# Mutating a minibinder against a Rhizobium DUF982 domain-containing protein

Target sequence: MPELSPVPIKEISAQIHGVGGYKTVHTVADLAGILMSNNWPKKAGDPFFQRAIAACLTALEVQGQGEKARKAFVDAARKAGITVLPDDAVRH

Starting minibinder: SIRLSDLLKLAFEIAEEILKEKGELDSNSAVWIANEVYKRLKKEAPNASESKINFIIGLVKILVDLLKEGKEEEAFKLLEEVEKQ

Folding the sequences together gives this model.
């Protein structure tokens, strides 16, 4: 049976466990896991969350576009007040 | 093999059937509903791998929670966003 491959991404860490509580992941499958976890603060009424879930699902389906899913995840995390590292888009 | 979007649609239809039969659910029922959806998915999509089913069940829990909160439009928006991809 074909198995769902995780789809690699450039490493990212998300602060989902409070101060100093970062989770570091390397795959779209793990990004989706963070989005669906109880640690994600607000799922309802958030179009950024919806876009991030959809982008992760697309990446897993086509077995590619990992960086597009990563970008959508970063956008959703910032909207939800979750710090992500590396913070390549921020000046200062 | 079955597409993740098609598996999600099937899982959501199953979840809706279960919710219609049981009426209003308490906060603990999302896990129970997810387990029932899992059992039926194994029958209706026997060629779907365990990793695909487990991923879809995570989404089903989110959709069930939205439905329990009366947020049907948001549940359908998530499905629409997935279908656009």
């Amino acid at each position: 049976m074909p198995e769902l491959s995780p789809v690699p991404i450039k490493e990212i860490s998300a602060q989902i466990h409070g101060v100093g509580g970062y989770k570091t992941v390397h795959t779209v499958a793990d990004l989706a896991g963070i989005l669906m976890s109880n640690n994600w603060p607000k799922k309802a009424g958030d179009p950024f969350f919806q876009r991030a879930i959809a982008a992760c699902l697309t990446a897993l389906e086509v077995q590619g576009q990992g960086e597009k899913a990563r970008k959508a995840f970063v956008d959703a995390a910032r909207k939800a007040g979750i710090t992500v590292l590396p913070d390549d888009a921020v000046r200062h | 093999s079955i597409r993740l979007s098609d598996l999600l649609k099937l899982a959501f239809e199953i979840a809706e059937e279960i919710l219609k039969e049981k009426g209003e659910l308490d906060s603990n029922s999302a896990v129970w509903i997810a387990n029932e959806v899992y059992k039926r998915l194994k029958k209706e999509a026997p060629n779907a791998s365990e990793s695909k089913i487990n991923f879809i069940i995570g989404l089903v829990k989110i959709l069930v929670d939205l439905l329990k909160e009366g947020k049907e439009e948001e549940a359908f928006k998530l499905l629409e966003e997935v279908e656009k991809q």

All structures and binding changes here are computational predictions, with no measurement to confirm them.

## p.Phe55Ile

With p.Phe55Ile, the modelled interaction gets much weaker. Phe55, on the binder's third helix, sits against a hydrophobic patch formed by target Leu4, Ala32, Met36, Leu57 and Leu60. The mutant has no reliable docked position, possibly because the smaller isoleucine covers too little of that patch to anchor this particular sequence.

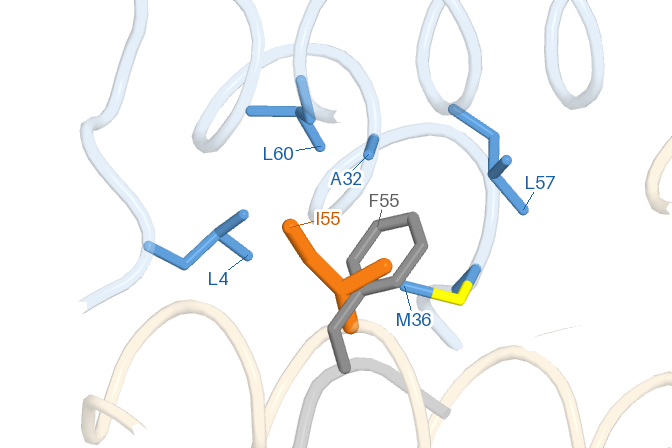
p.Phe55Ile laid onto the earlier pose, with the old side chain gray, the new one orange, and target Leu4, Ala32, Met36, Leu57 and Leu60 blue. Throughout, dashed lines are the polar contacts of just the one model drawn; some don't hold up in repeat predictions, and the text doesn't count them.

## p.Arg3Glu

The p.Arg3Glu mutant underperforms badly in silico. Arg3, in the binder's N-terminal loop, rests against target Glu61. The mutation puts one acid beside another, and repulsion may explain why no convincing complex forms.

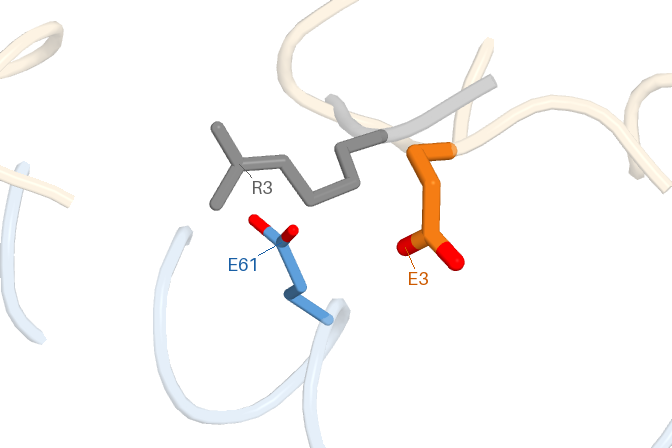
p.Arg3Glu with target Glu61.

## p.Phe76Lys

p.Phe76Lys is predicted to boost binding. Neither residue at this position in the binder's fourth helix keeps steady contact with the target, so the contacts don't explain the gain. This mutant becomes the parent sequence, on which further mutations are made and against which they are judged.

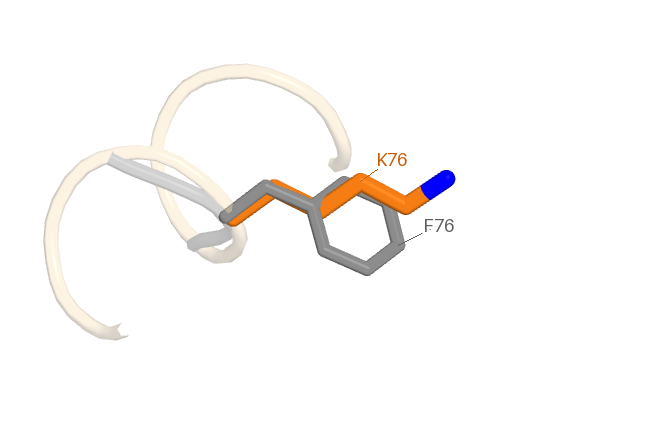
p.Phe76Lys, with no target residue close enough to draw.

## p.Leu78Phe

p.Leu78Phe is expected to diminish binding sharply. Leu78, in binder helix 4, fits against target Gln50 and Ile53. Phenylalanine is also hydrophobic, but its rigid ring may be too bulky here, and the mutant cannot be docked with confidence.

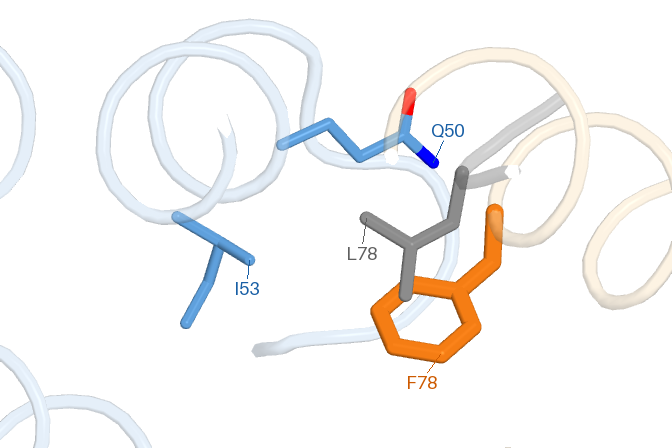
p.Leu78Phe with target Gln50 and Ile53.

## p.Lys68Glu

The modelled interaction is far weaker with p.Lys68Glu. Lys68, in binder helix 3, has no lasting target contact, yet reversing its charge leaves the binding mode uncertain. An effect on the binder's fold or overall electrostatics is possible, but the contacts offer no explanation.

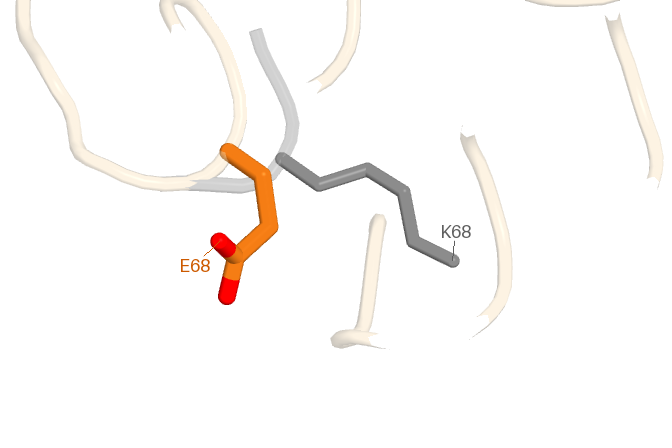
p.Lys68Glu, with no target residue within drawing range.

## p.Ile62Phe + p.Glu74Ile

Together, p.Ile62Phe + p.Glu74Ile greatly diminish predicted binding. Binder Ile62 (helix 3) nestles against target Met36, Lys43 and Phe49, while binder Glu74 (helix 4) hydrogen-bonds to the backbone of target Gly45. The ring could crowd the first site, and an isoleucine side chain cannot make that hydrogen bond. Either could account for the lack of a dependable pose.

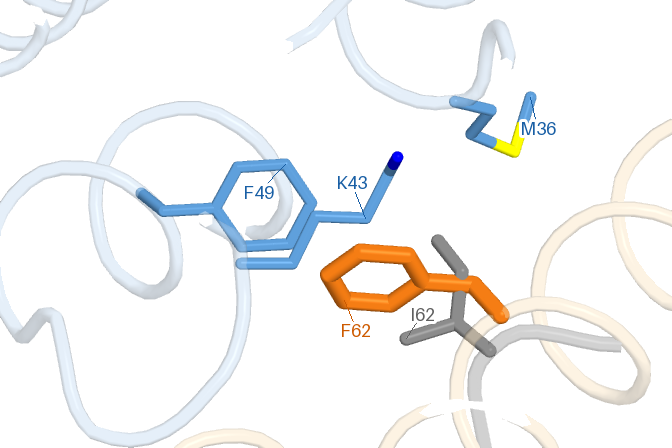
p.Ile62Phe laid onto the earlier pose, with target Met36, Lys43 and Phe49.

## p.Gln85Ala

The p.Gln85Ala mutant underperforms the parent sequence in silico. The binder's C-terminal glutamine touches target Ala54 and Thr58, whereas alanine reaches only Thr58. Binder Glu81 also loses contact with target Arg51, suggesting that the longer side chain helps seat this end of the binder.

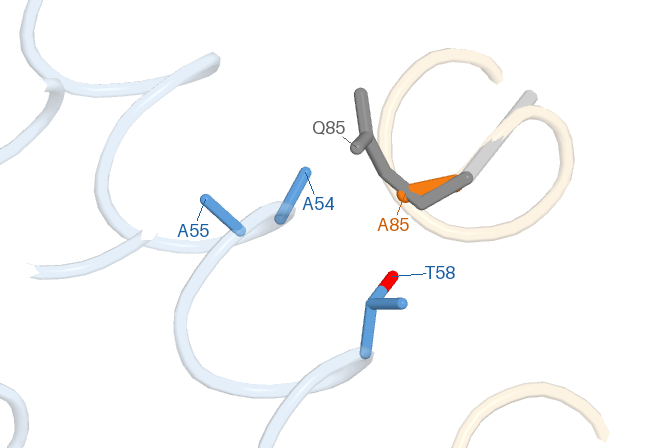
p.Gln85Ala with target Ala54, Ala55 and Thr58.

## p.Ile14Met + p.Ile62Val

Predicted binding is essentially unchanged by p.Ile14Met + p.Ile62Val. Binder position 14, in helix 1, has no regular target contact before or after. Val62 keeps isoleucine's contacts with target Met36, Lys43 and Phe49, so a slightly smaller branched side chain seems adequate. Binder Ser51 gains a hydrogen bond to target Glu3, but the parent sequence stays as it is.

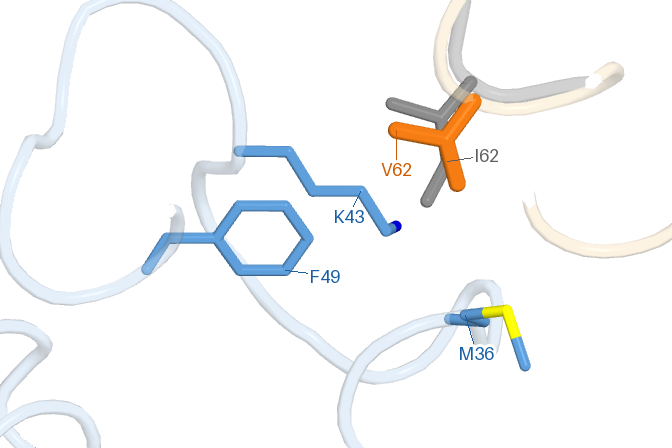
p.Ile62Val with target Met36, Lys43 and Phe49.

## p.Arg3Met + p.Glu81Tyr

p.Arg3Met + p.Glu81Tyr makes the modelled interaction much weaker. Binder Arg3 lies against target Glu61, and binder Glu81, in helix 4, against target Arg51 and Ala54. Each mutation removes a charge that faces an opposite one. That may be why the docking becomes unreliable, though their effects cannot be separated.

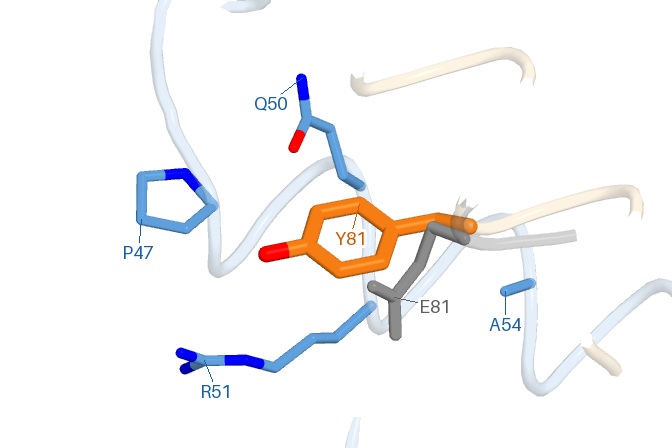
p.Glu81Tyr with target Pro47, Gln50, Arg51 and Ala54.

## p.Ser51Leu + p.Leu59Val

Computed binding falls steeply with p.Ser51Leu + p.Leu59Val, and no well-defined complex emerges. In binder helix 3, Ser51 touches target Leu4 and hydrogen-bonds to its backbone, while Leu59 meets target Met36 and Ile53. Leucine lacks serine's hydroxyl, and valine has less reach than leucine, so either mutation might be responsible.

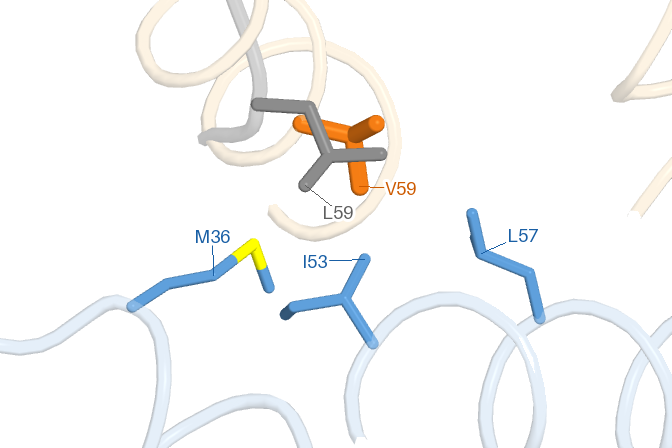
p.Leu59Val with target Met36, Ile53 and Leu57.

## p.Glu81Ser

p.Glu81Ser underperforms by a wide margin in silico. Serine has neither the length nor the negative charge that binder Glu81 brings to target Arg51 and Ala54. The pose becomes uncertain, which suggests that polarity alone is not enough here.

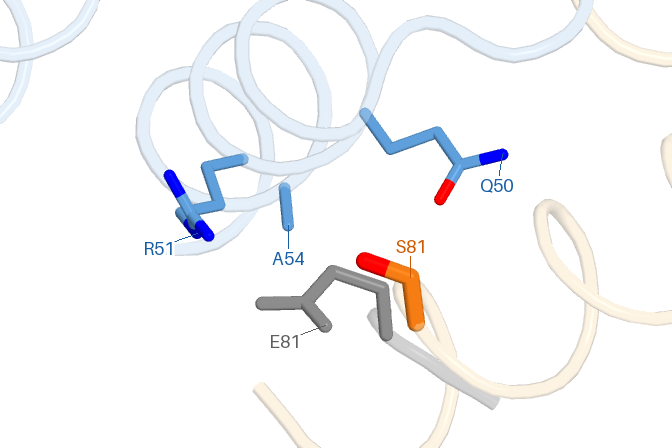
p.Glu81Ser with target Gln50, Arg51 and Ala54.

## p.Glu81Arg

With p.Glu81Arg, predicted binding drops heavily. Arginine is long, but it brings a positive charge toward target Arg51, and no trustworthy pose results. Taken with the serine mutant, this points to the acid of binder Glu81 as the useful feature.

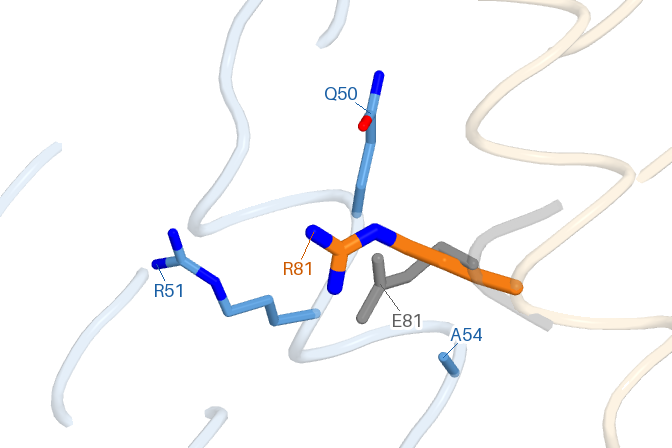
p.Glu81Arg with target Gln50, Arg51 and Ala54.

## p.Arg3Lys + p.Lys52Leu

The modelled interaction weakens severely with p.Arg3Lys + p.Lys52Leu, leaving the binder's placement unclear. Lysine at binder position 3 keeps the positive charge that faces target Glu61 but lacks arginine's broad guanidinium group. Binder Lys52, in helix 3, only grazes target Leu4, and leucine removes its charge. Arginine's shape may matter, or Lys52's charge, or both.

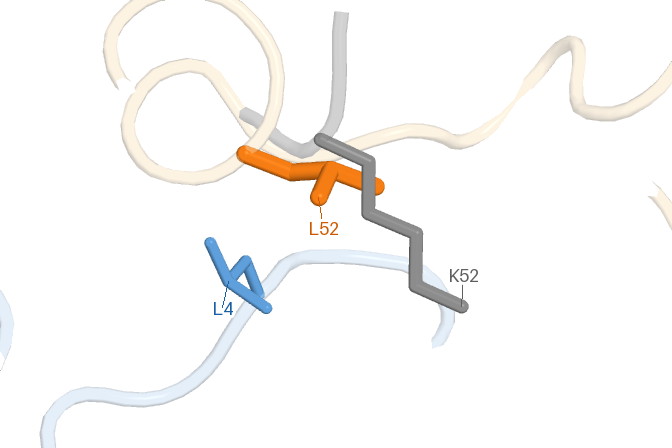
p.Lys52Leu laid onto the earlier pose, with target Leu4.

## p.Ala11Gly

The p.Ala11Gly mutant outperforms the parent sequence in silico. Neither alanine nor glycine at this spot in binder helix 1 makes steady target contact, and glycine usually destabilizes helices, so the reason is unclear. The mutation joins p.Phe76Lys in the parent sequence.

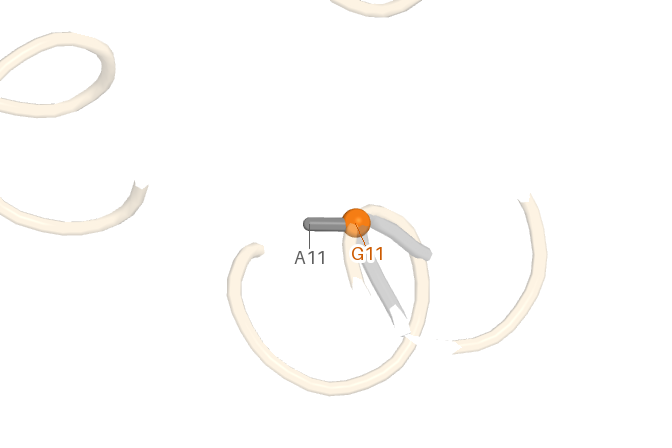
p.Ala11Gly, with no target residue near enough to show.

## p.Phe55Trp

p.Phe55Trp is predicted to diminish binding. Tryptophan at binder position 55 touches the same target residues as phenylalanine: Leu4, Ala32, Met36, Leu57 and Leu60. The contacts therefore don't explain the loss, although the larger ring may fit the patch less comfortably.

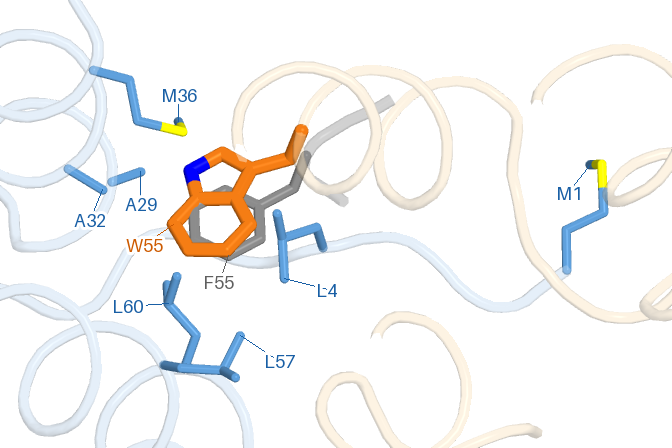
p.Phe55Trp with target Met1, Leu4, Ala29, Ala32, Met36, Leu57 and Leu60.

## p.Asn54Lys

The modelled interaction holds about level with p.Asn54Lys. Neither side chain at this position in binder helix 3 engages the target consistently. A hydrogen bond from binder Ser51 to target Glu3 appears again without a net benefit, and the mutation is not kept.

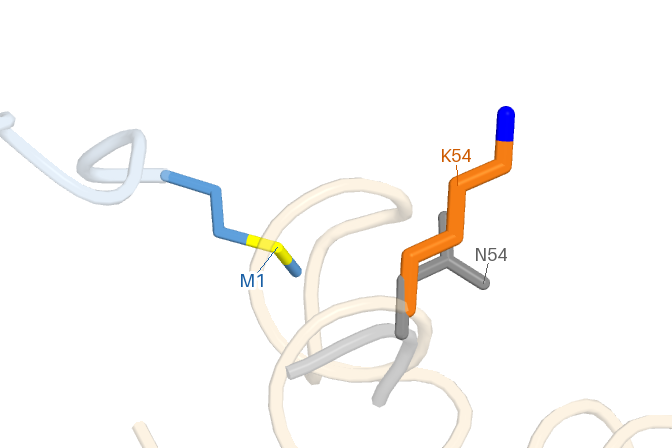
p.Asn54Lys with target Met1.

## p.Phe55Ile + p.Leu66Phe

p.Phe55Ile + p.Leu66Phe is predicted to boost binding greatly, and both mutations are kept. In binder helix 3, Ile55 only brushes target Leu4, Met36, Leu57 and Leu60, and no longer reaches Ala32. Further along, Phe66 lies against target Lys43 and Ala44, where leucine touched only Ala44. The target's N-terminus is also more engaged: binder Leu4 meets target Leu4, binder Asn47 touches target Met1, and binder Ser51 gains a backbone hydrogen bond to target Glu3.

Perhaps the new ring adds grip on the target's loop while the smaller residue at 55 lets the surfaces settle differently. However, p.Leu66Phe is never tested alone, and the parent sequence has gained two mutations since p.Phe55Ile was tried by itself, so neither can take sole credit.

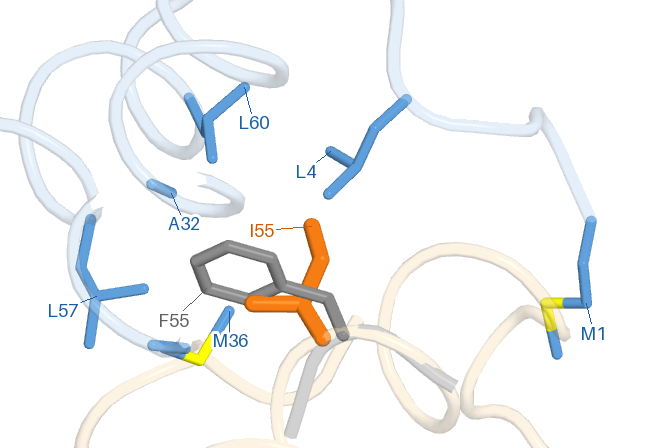
p.Phe55Ile with target Met1, Leu4, Ala32, Met36, Leu57 and Leu60.

## The resulting design

The best design overall carries p.Ala11Gly + p.Phe55Ile + p.Leu66Phe + p.Phe76Lys. It far outperforms the starting binder in silico, with a confidently predicted interface.

Final sequence: SIRLSDLLKLGFEIAEEILKEKGELDSNSAVWIANEVYKRLKKEAPNASESKINIIIGLVKILVDFLKEGKEEEAKKLLEEVEKQ

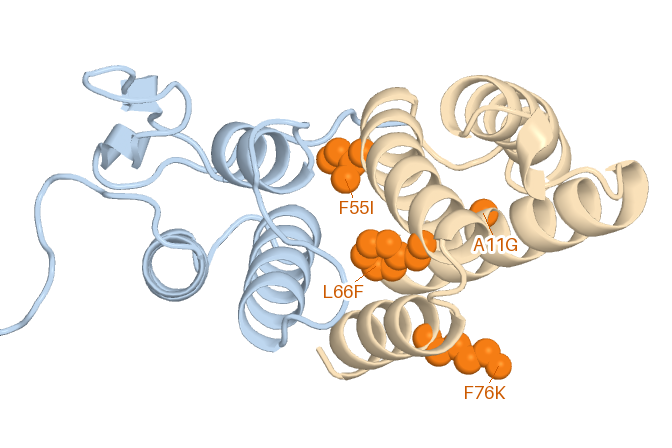
The final complex, with the target pale blue, the binder pale orange and the side chains that differ from the start as orange spheres.

## What this target wants from a binder

The predictions favor moderately sized aliphatic side chains on the target's helical face around Met36, Ile53, Leu57 and Leu60, supplied by binder Leu4, Leu59, Ile62, Leu78 and Val82. Valine seems tolerated at binder position 62, while phenylalanine at 78 and tryptophan at 55 are disfavored. Position 55 depends on context: isoleucine fares poorly in the starting binder but belongs to the best design, alongside Phe66 on the target's Lys43–Ala44 loop.

Around that core, the models favor complementary charges: binder Arg3 by target Glu61, which also forms a salt bridge with binder Lys52 in the final complex, and binder Glu81 by target Arg51. Binder Ser51 offers a small hydrogen-bonding side chain to target Glu3 and Leu4, binder Glu74 sits at target Ala44 and Gly45, and glutamine is preferred to alanine at binder position 85.

Away from the interface, the predictions favor binder Gly11, Lys68 and Lys76, for reasons the contacts don't reveal. They argue against reversing the charge at binder positions 3, 68 or 81, and against trimming Glu81 to serine.